A surface that mixes exposed hydrocarbon with charged side chains asks two things of a binder: to cover the nonpolar patches, and to compensate any polar group it takes out of water. The site considered here, on an inositol monophosphatase family protein from Nocardioidaceae, is of this kind. It comprises two helical stretches and the N-terminal tail, and the binder is a nanobody. Every structure and binding effect described is a computational prediction, with no measurement behind it.

Target sequence: MPLTTDAVMELMQSVAAEVITPRFRSLSQSQIHEKKPGDLVTVADREAEALLTRALQDAYPEAVILGEEHYAESPSLMGKFRAAGHGFTVDPVDGTKNFVNGSKDHAVMIAEVLDGVTVRGWIWQPEHGQAWVAERGGGVR

Starting nanobody, numbered sequentially along the chain: QVQLVESGGGLVQAGGSLRLSCAASGFTSPPIITYWYRQAPGKEREWVAAIIGSGGITEYADSVKGRFTISRDNAKNTVYLQMNSLKPEDTAVYYCYVLSRSTYWGQGTQVTVSA

Predicted starting complex, target first:
Amino acid sequence: MPLTTDAVMELMQSVAAEVITPRFRSLSQSQIHEKKPGDLVTVADREAEALLTRALQDAYPEAVILGEEHYAESPSLMGKFRAAGHGFTVDPVDGTKNFVNGSKDHAVMIAEVLDGVTVRGWIWQPEHGQAWVAERGGGVR
Amino acid sequence: QVQLVESGGGLVQAGGSLRLSCAASGFTSPPIITYWYRQAPGKEREWVAAIIGSGGITEYADSVKGRFTISRDNAKNTVYLQMNSLKPEDTAVYYCYVLSRSTYWGQGTQVTVSA
Repeated sequence: MPLTTDAVMELMQSVAAEVITPRFRSLSQSQIHEKKPGDLVTVADREAEALLTRALQDAYPEAVILGEEHYAESPSLMGKFRAAGHGFTVDPVDGTKNFVNGSKDHAVMIAEVLDGVTVRGWIWQPEHGQAWVAERGGGVR
Repeated sequence: QVQLVESGGGLVQAGGSLRLSCAASGFTSPPIITYWYRQAPGKEREWVAAIIGSGGITEYADSVKGRFTISRDNAKNTVYLQMNSLKPEDTAVYYCYVLSRSTYWGQGTQVTVSA
């Protein structure tokens, strides 16, 4: 049961408003973690990934959802993603260093992959109010 | 505490209509998605309809598209499922499911459609 491209964008915007935007320039030290040198994660990343992953999994029970943080914890997820034939990649805060440093240059990103081919993509920049969507054969808007 | 209370189920003849309600209370943040699911005897629970975000984008399973309508009344914190042209295969327990910061299920309301 597919979500339309606009429904996924609405989901991304709603998740960002709930768990990302309230933390912009409002994080404590305990909410920021360094996974590796130069590789940051925050409570906003983890909460947004969990919500987006749940929503996508609910809509696409057979799909594998490859979240950045989930992959870091369970690297075998990449093999499952490749084998499944249908999946989504989720980057809940692309530009986490920018987010932590108070820069508006960060985004929520999702891609849908069918048999190794990206068929839909979404970018939402909460602090710029800018959205981009792409469908295979449909251009960028 | 969060509560979801479904109502509006019952017995109806094929071709009839019912309106289900999911009344929500105790939420500290707005729901991100509200779904209706259903489960027929001996079957797995299946998705029926969803209403997404503050913009109220709606989605439907193919089996109910054109017959069912999901809607929301924000003043009452209530989501509805209007079910028209009911068929015996629509017989199930209908559940409200809310995704917010957590997930919540209602207790379900029985819908029985007789031939």

Trial 1 introduces I57Y and R101H, and the calculation strongly disfavors the pair. In the starting design, I57 of CDR2 rests against target D6, A7 and E10, while R101 of CDR3 forms salt bridges with target E18 and E47. The variant has no reliable modelled pose. Histidine, shorter and mostly uncharged, is probably a poor substitute between two carboxylates, although the bulkier tyrosine may also contribute.

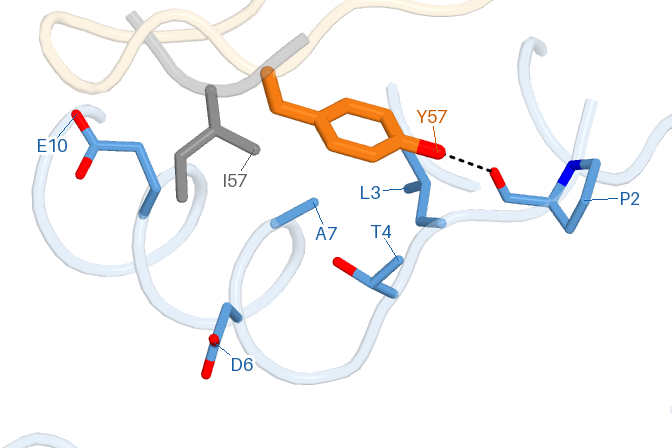
I57Y beside target D6, A7 and E10, with the old side chain gray, the new one orange and target residues blue. Each close-up shows one of several predicted models, with close polar atoms joined by dashes; the description keeps to bonds found in a majority of the models.

Trial 2 combines I57E with L99N, and computed binding drops sharply. Again the binder cannot be placed with confidence. Glutamate would bring negative charge near target D6 and E10, and asparagine would put an amide where L99 of CDR3 covers target L51, R54 and A55. Either mismatch could be responsible.

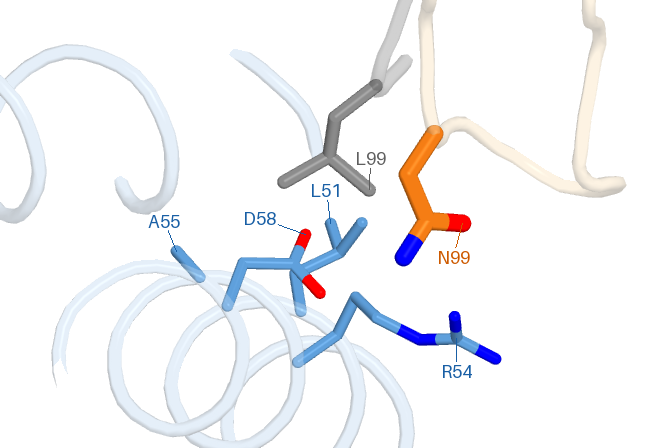
L99N, overlaid on the earlier design's pose, near target L51, R54, A55 and D58.

Trial 3, R101F with T103S, is predicted to be highly deleterious, and its pose is likewise uncertain. Phenylalanine cannot pair with target E18 and E47, and serine lacks the methyl group of T103, which leans on target R54. Both replacements of R101 remove its positive charge, suggesting that the charge matters, though neither is tested alone.

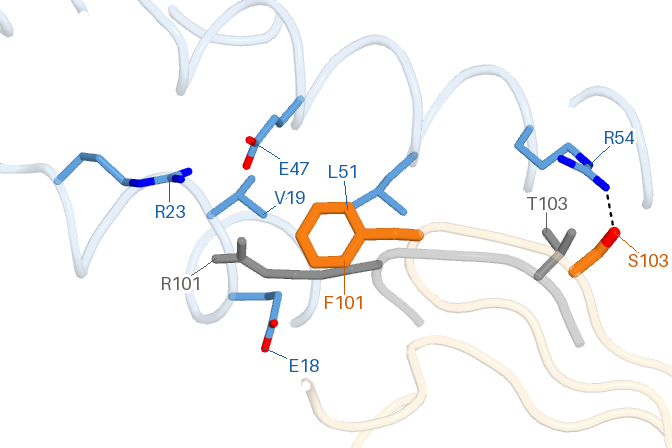
R101F and T103S with target E18, V19, R23, E47, L51 and R54.

In trial 4, the CDR2 mutations I52R and G55M are heavily disfavored. Binder I52 sits against target A7, E10 and L11, and the backbone of G55 hydrogen-bonds to target E10. No trustworthy pose emerges, so a poor fit for arginine on this largely nonpolar patch remains a conjecture.

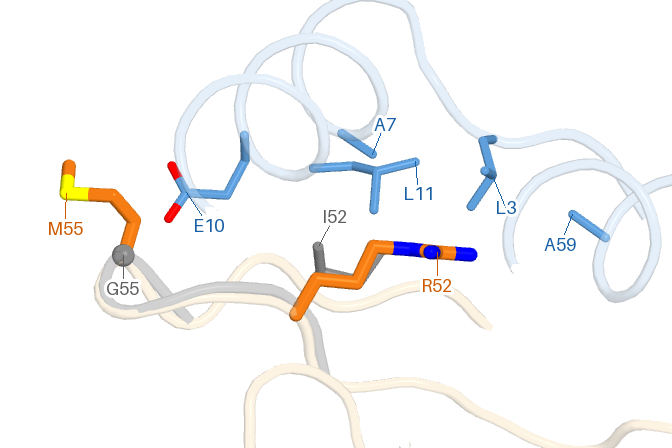
I52R and G55M, overlaid on the earlier design's pose, near target A7, E10 and L11.

With I33V and S54R in trial 5, computed binding goes up. In CDR1, the smaller valine almost loses contact with target L11. In CDR2, the new arginine keeps serine's backbone hydrogen bond to target E10, adds another to S14, lies against A17 and forms a salt bridge with E18. This wider grip on the helix is the likelier source of the gain. Both mutations enter the running best.

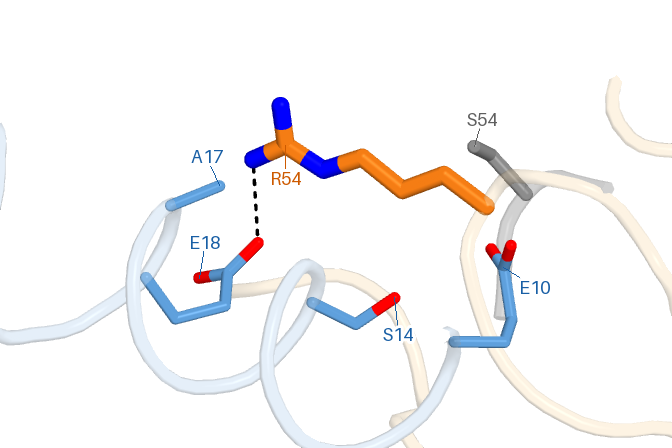
S54R against target E10, S14, A17 and E18.

Trial 6 applies P30I and the reversion R54S, which the calculation disfavors. Binder P30 lies against target E18, whereas isoleucine finds no lasting contact. Serine retains only the backbone bond to target E10, giving up S14, A17 and E18. The result fits the preceding interpretation, but the loss of proline may share in it.

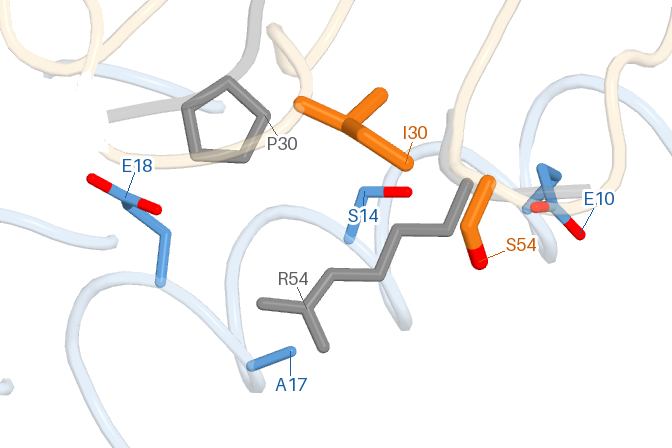
R54S and P30I near target E10, S14, A17 and E18.

Trial 7 pairs I57S with T103M, and computed binding goes down. Serine trades isoleucine's packing for hydrogen bonds to target E10, while binder R54 and G55 lose their backbone bonds to that same residue. Methionine still touches target R54, but without threonine's hydrogen bond. The new polar contacts seem merely to displace existing ones.

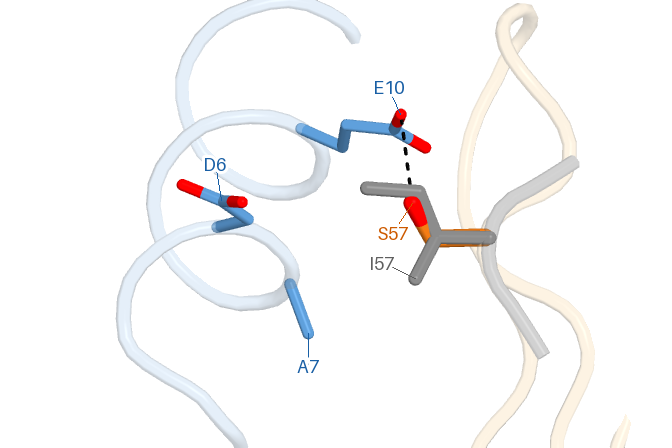
I57S beside target D6, A7 and E10.

The mutations of trial 8, E59D and Y97L, are predicted to be strongly deleterious. Aspartate preserves the hydrogen bonds from CDR2 to target T4, though its packing shifts from A7 to L3. In CDR3, leucine touches target D58 but cannot hydrogen-bond to it as tyrosine does. Binder Y35 and W47 also lose target M1, so the binder appears to shift as a whole.

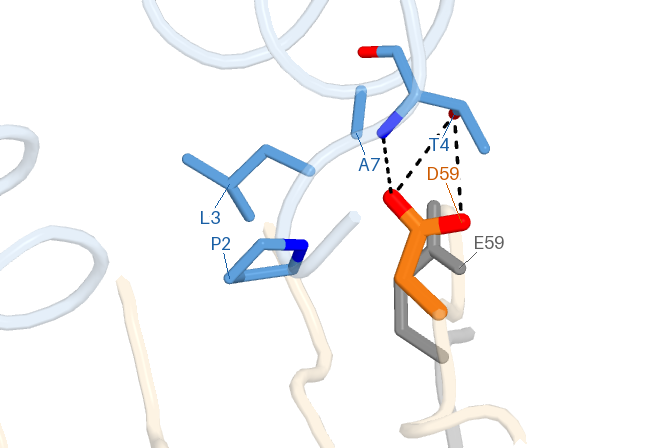
E59D with target P2, L3, T4 and A7.

Trial 9 brings G55S and E59Q, and is favored by the calculation. Serine keeps the backbone bond to target E10 and adds one through its hydroxyl. Glutamine retains the bonds to target T4, packs against L3 and reaches the backbone of P2, plausibly because an amide can donate to a carbonyl where a carboxylate cannot. Their separate contributions are unknown, and both join the running best.

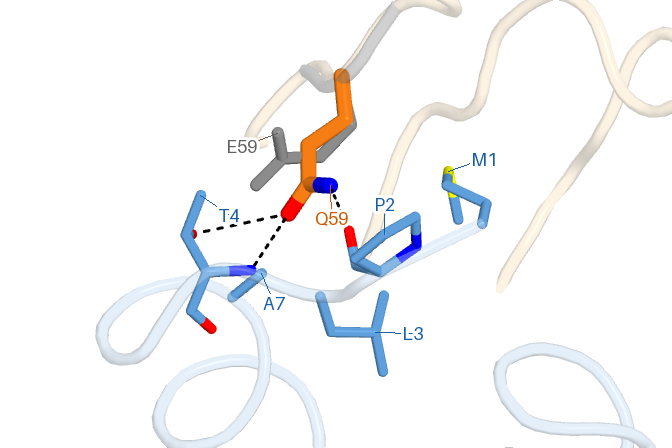
E59Q along target M1, P2, L3, T4 and A7.

In trial 10, I32N and G56F send computed binding far down. Asparagine replaces the nonpolar contact between CDR1 and target V15 with packing and hydrogen bonds involving S14, V15 and E18. Phenylalanine, like glycine, only grazes target E10. Meanwhile binder P30, A50 and R54 each lose a contact. The new bonds may not repay the cost of burying an amide, or the loop may need its glycine.

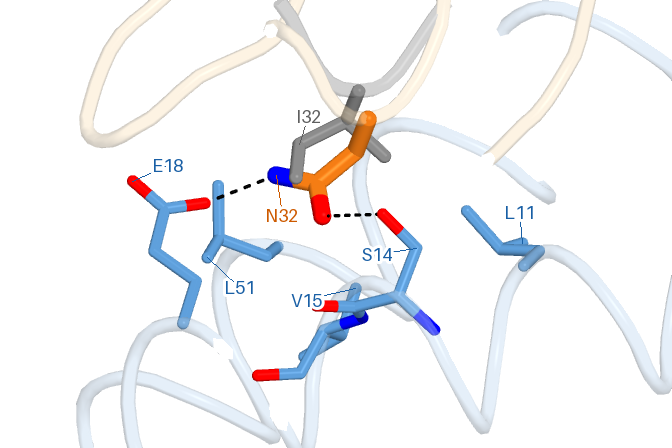
I32N among target L11, S14, V15, E18 and L51.

Trial 11 tests Y97N with L99K, a combination the calculation strongly disfavors. Binder Y97 hydrogen-bonds to target R54 and D58, whereas asparagine scarcely reaches D58. Lysine forms a salt bridge with that aspartate but abandons leucine's packing on target R54 and A55. One ion pair apparently cannot offset both losses.

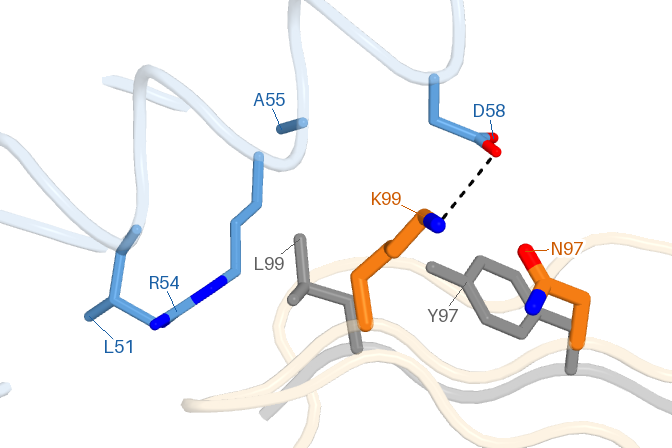
L99K and Y97N near target L51, R54, A55 and D58.

Trial 12, P30N with Y97E, is predicted to be deleterious. Asparagine adds hydrogen bonds to target E18, although binder S29 loses its own. Glutamate gives up tyrosine's bonds and places a negative charge beside target D58, a repulsion that probably contributes to the decline.

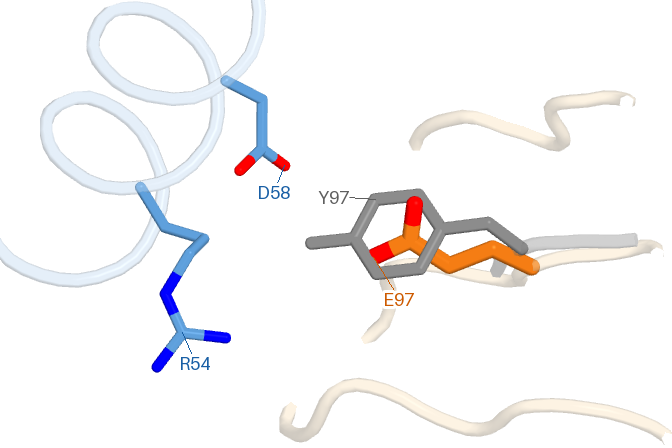
Y97E beside target R54 and D58.

Trial 13 makes S55Y and Y97K, and the predicted effect is neutral. Tyrosine at 55 keeps the backbone bond to target E10 and exchanges serine's side-chain bond for packing. Lysine forms a salt bridge with target D58, which binder Y35 now also contacts. Of the replacements at 97, only lysine donates a polar bond to D58, which may explain why it is tolerated. The running best is unchanged.

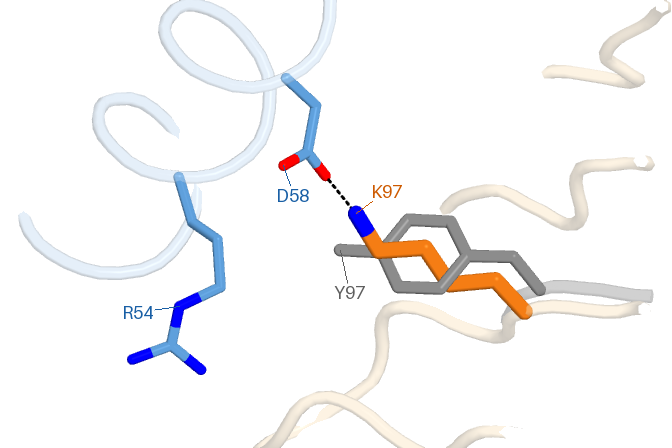
Y97K beside target R54 and D58.

For trial 14, I52W and S55E, computed binding falls steeply. Tryptophan extends isoleucine's contact with target L11 to L3, A7 and E10, while glutamate replaces serine's hydrogen bonds to target E10 with a like-charge encounter. Binder P30, A50 and R54 also lose contacts. Repulsion, crowding or both may outweigh the extra packing.

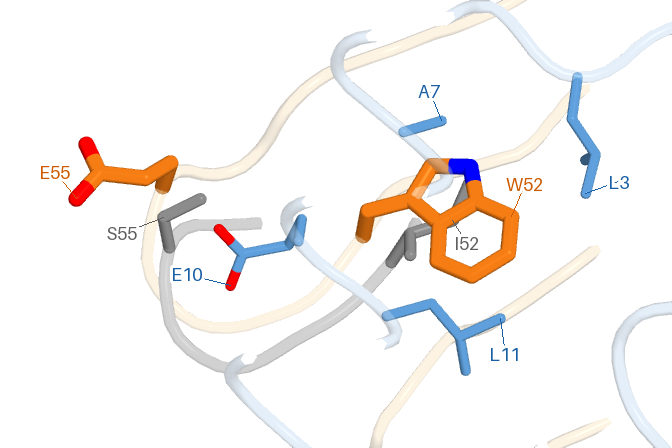
I52W and S55E near target L3, A7, E10 and L11.

Trial 15 introduces Y35T and R54F, and is predicted to be beneficial. Threonine in CDR1 largely withdraws from target M1, and binder I52 loses target L11. Phenylalanine forfeits the salt bridge to target E18, but keeps both backbone bonds and lies across S14 and A17. Covering the helix, which arginine and phenylalanine both do, may therefore matter more than charge here, although Y35T could contribute. Both mutations are retained.

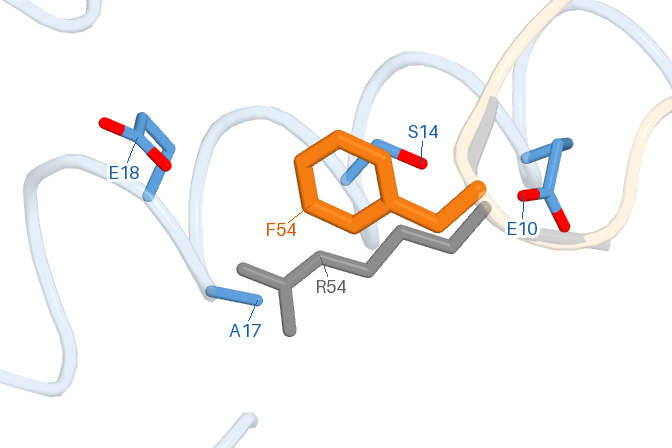
R54F against target E10, S14, A17 and E18.

This variant is the best overall. It differs from the start by I33V, Y35T, S54F, G55S and E59Q, with much better predicted binding and a confidently modelled interface.

Final sequence: QVQLVESGGGLVQAGGSLRLSCAASGFTSPPIVTTWYRQAPGKEREWVAAIIGFSGITQYADSVKGRFTISRDNAKNTVYLQMNSLKPEDTAVYYCYVLSRSTYWGQGTQVTVSA

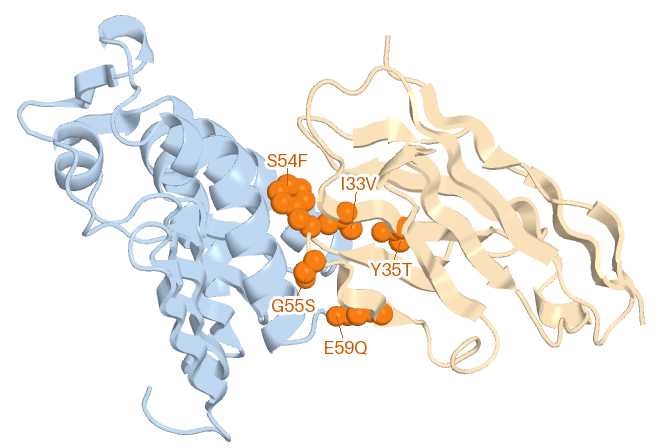
The final complex, with the target pale blue, the binder pale orange and side chains that differ from the start shown as orange spheres.

Because the mutations come in pairs, the preferences of this site are inferences. Along the first target helix, the predictions favor a large side chain at binder position 54 to cover target S14 and A17, an uncharged residue such as serine at 55 to bond with target E10, and isoleucines at 32 and 57 against nonpolar surface. Binder S29 and P30 engage target E18. At the target's tail, the predictions favor glutamine at binder position 59, with binder W47 and A50 against target M1.

In CDR3, they favor arginine at 101 between target E18 and E47, leucine at 99 against target R54 and A55, and a long hydrogen-bond donor at 97, tyrosine or possibly lysine, for target D58. They argue against acidic side chains facing target D6, E10 or D58, against enlarging binder I52, and against trading nonpolar packing for extra hydrogen bonds.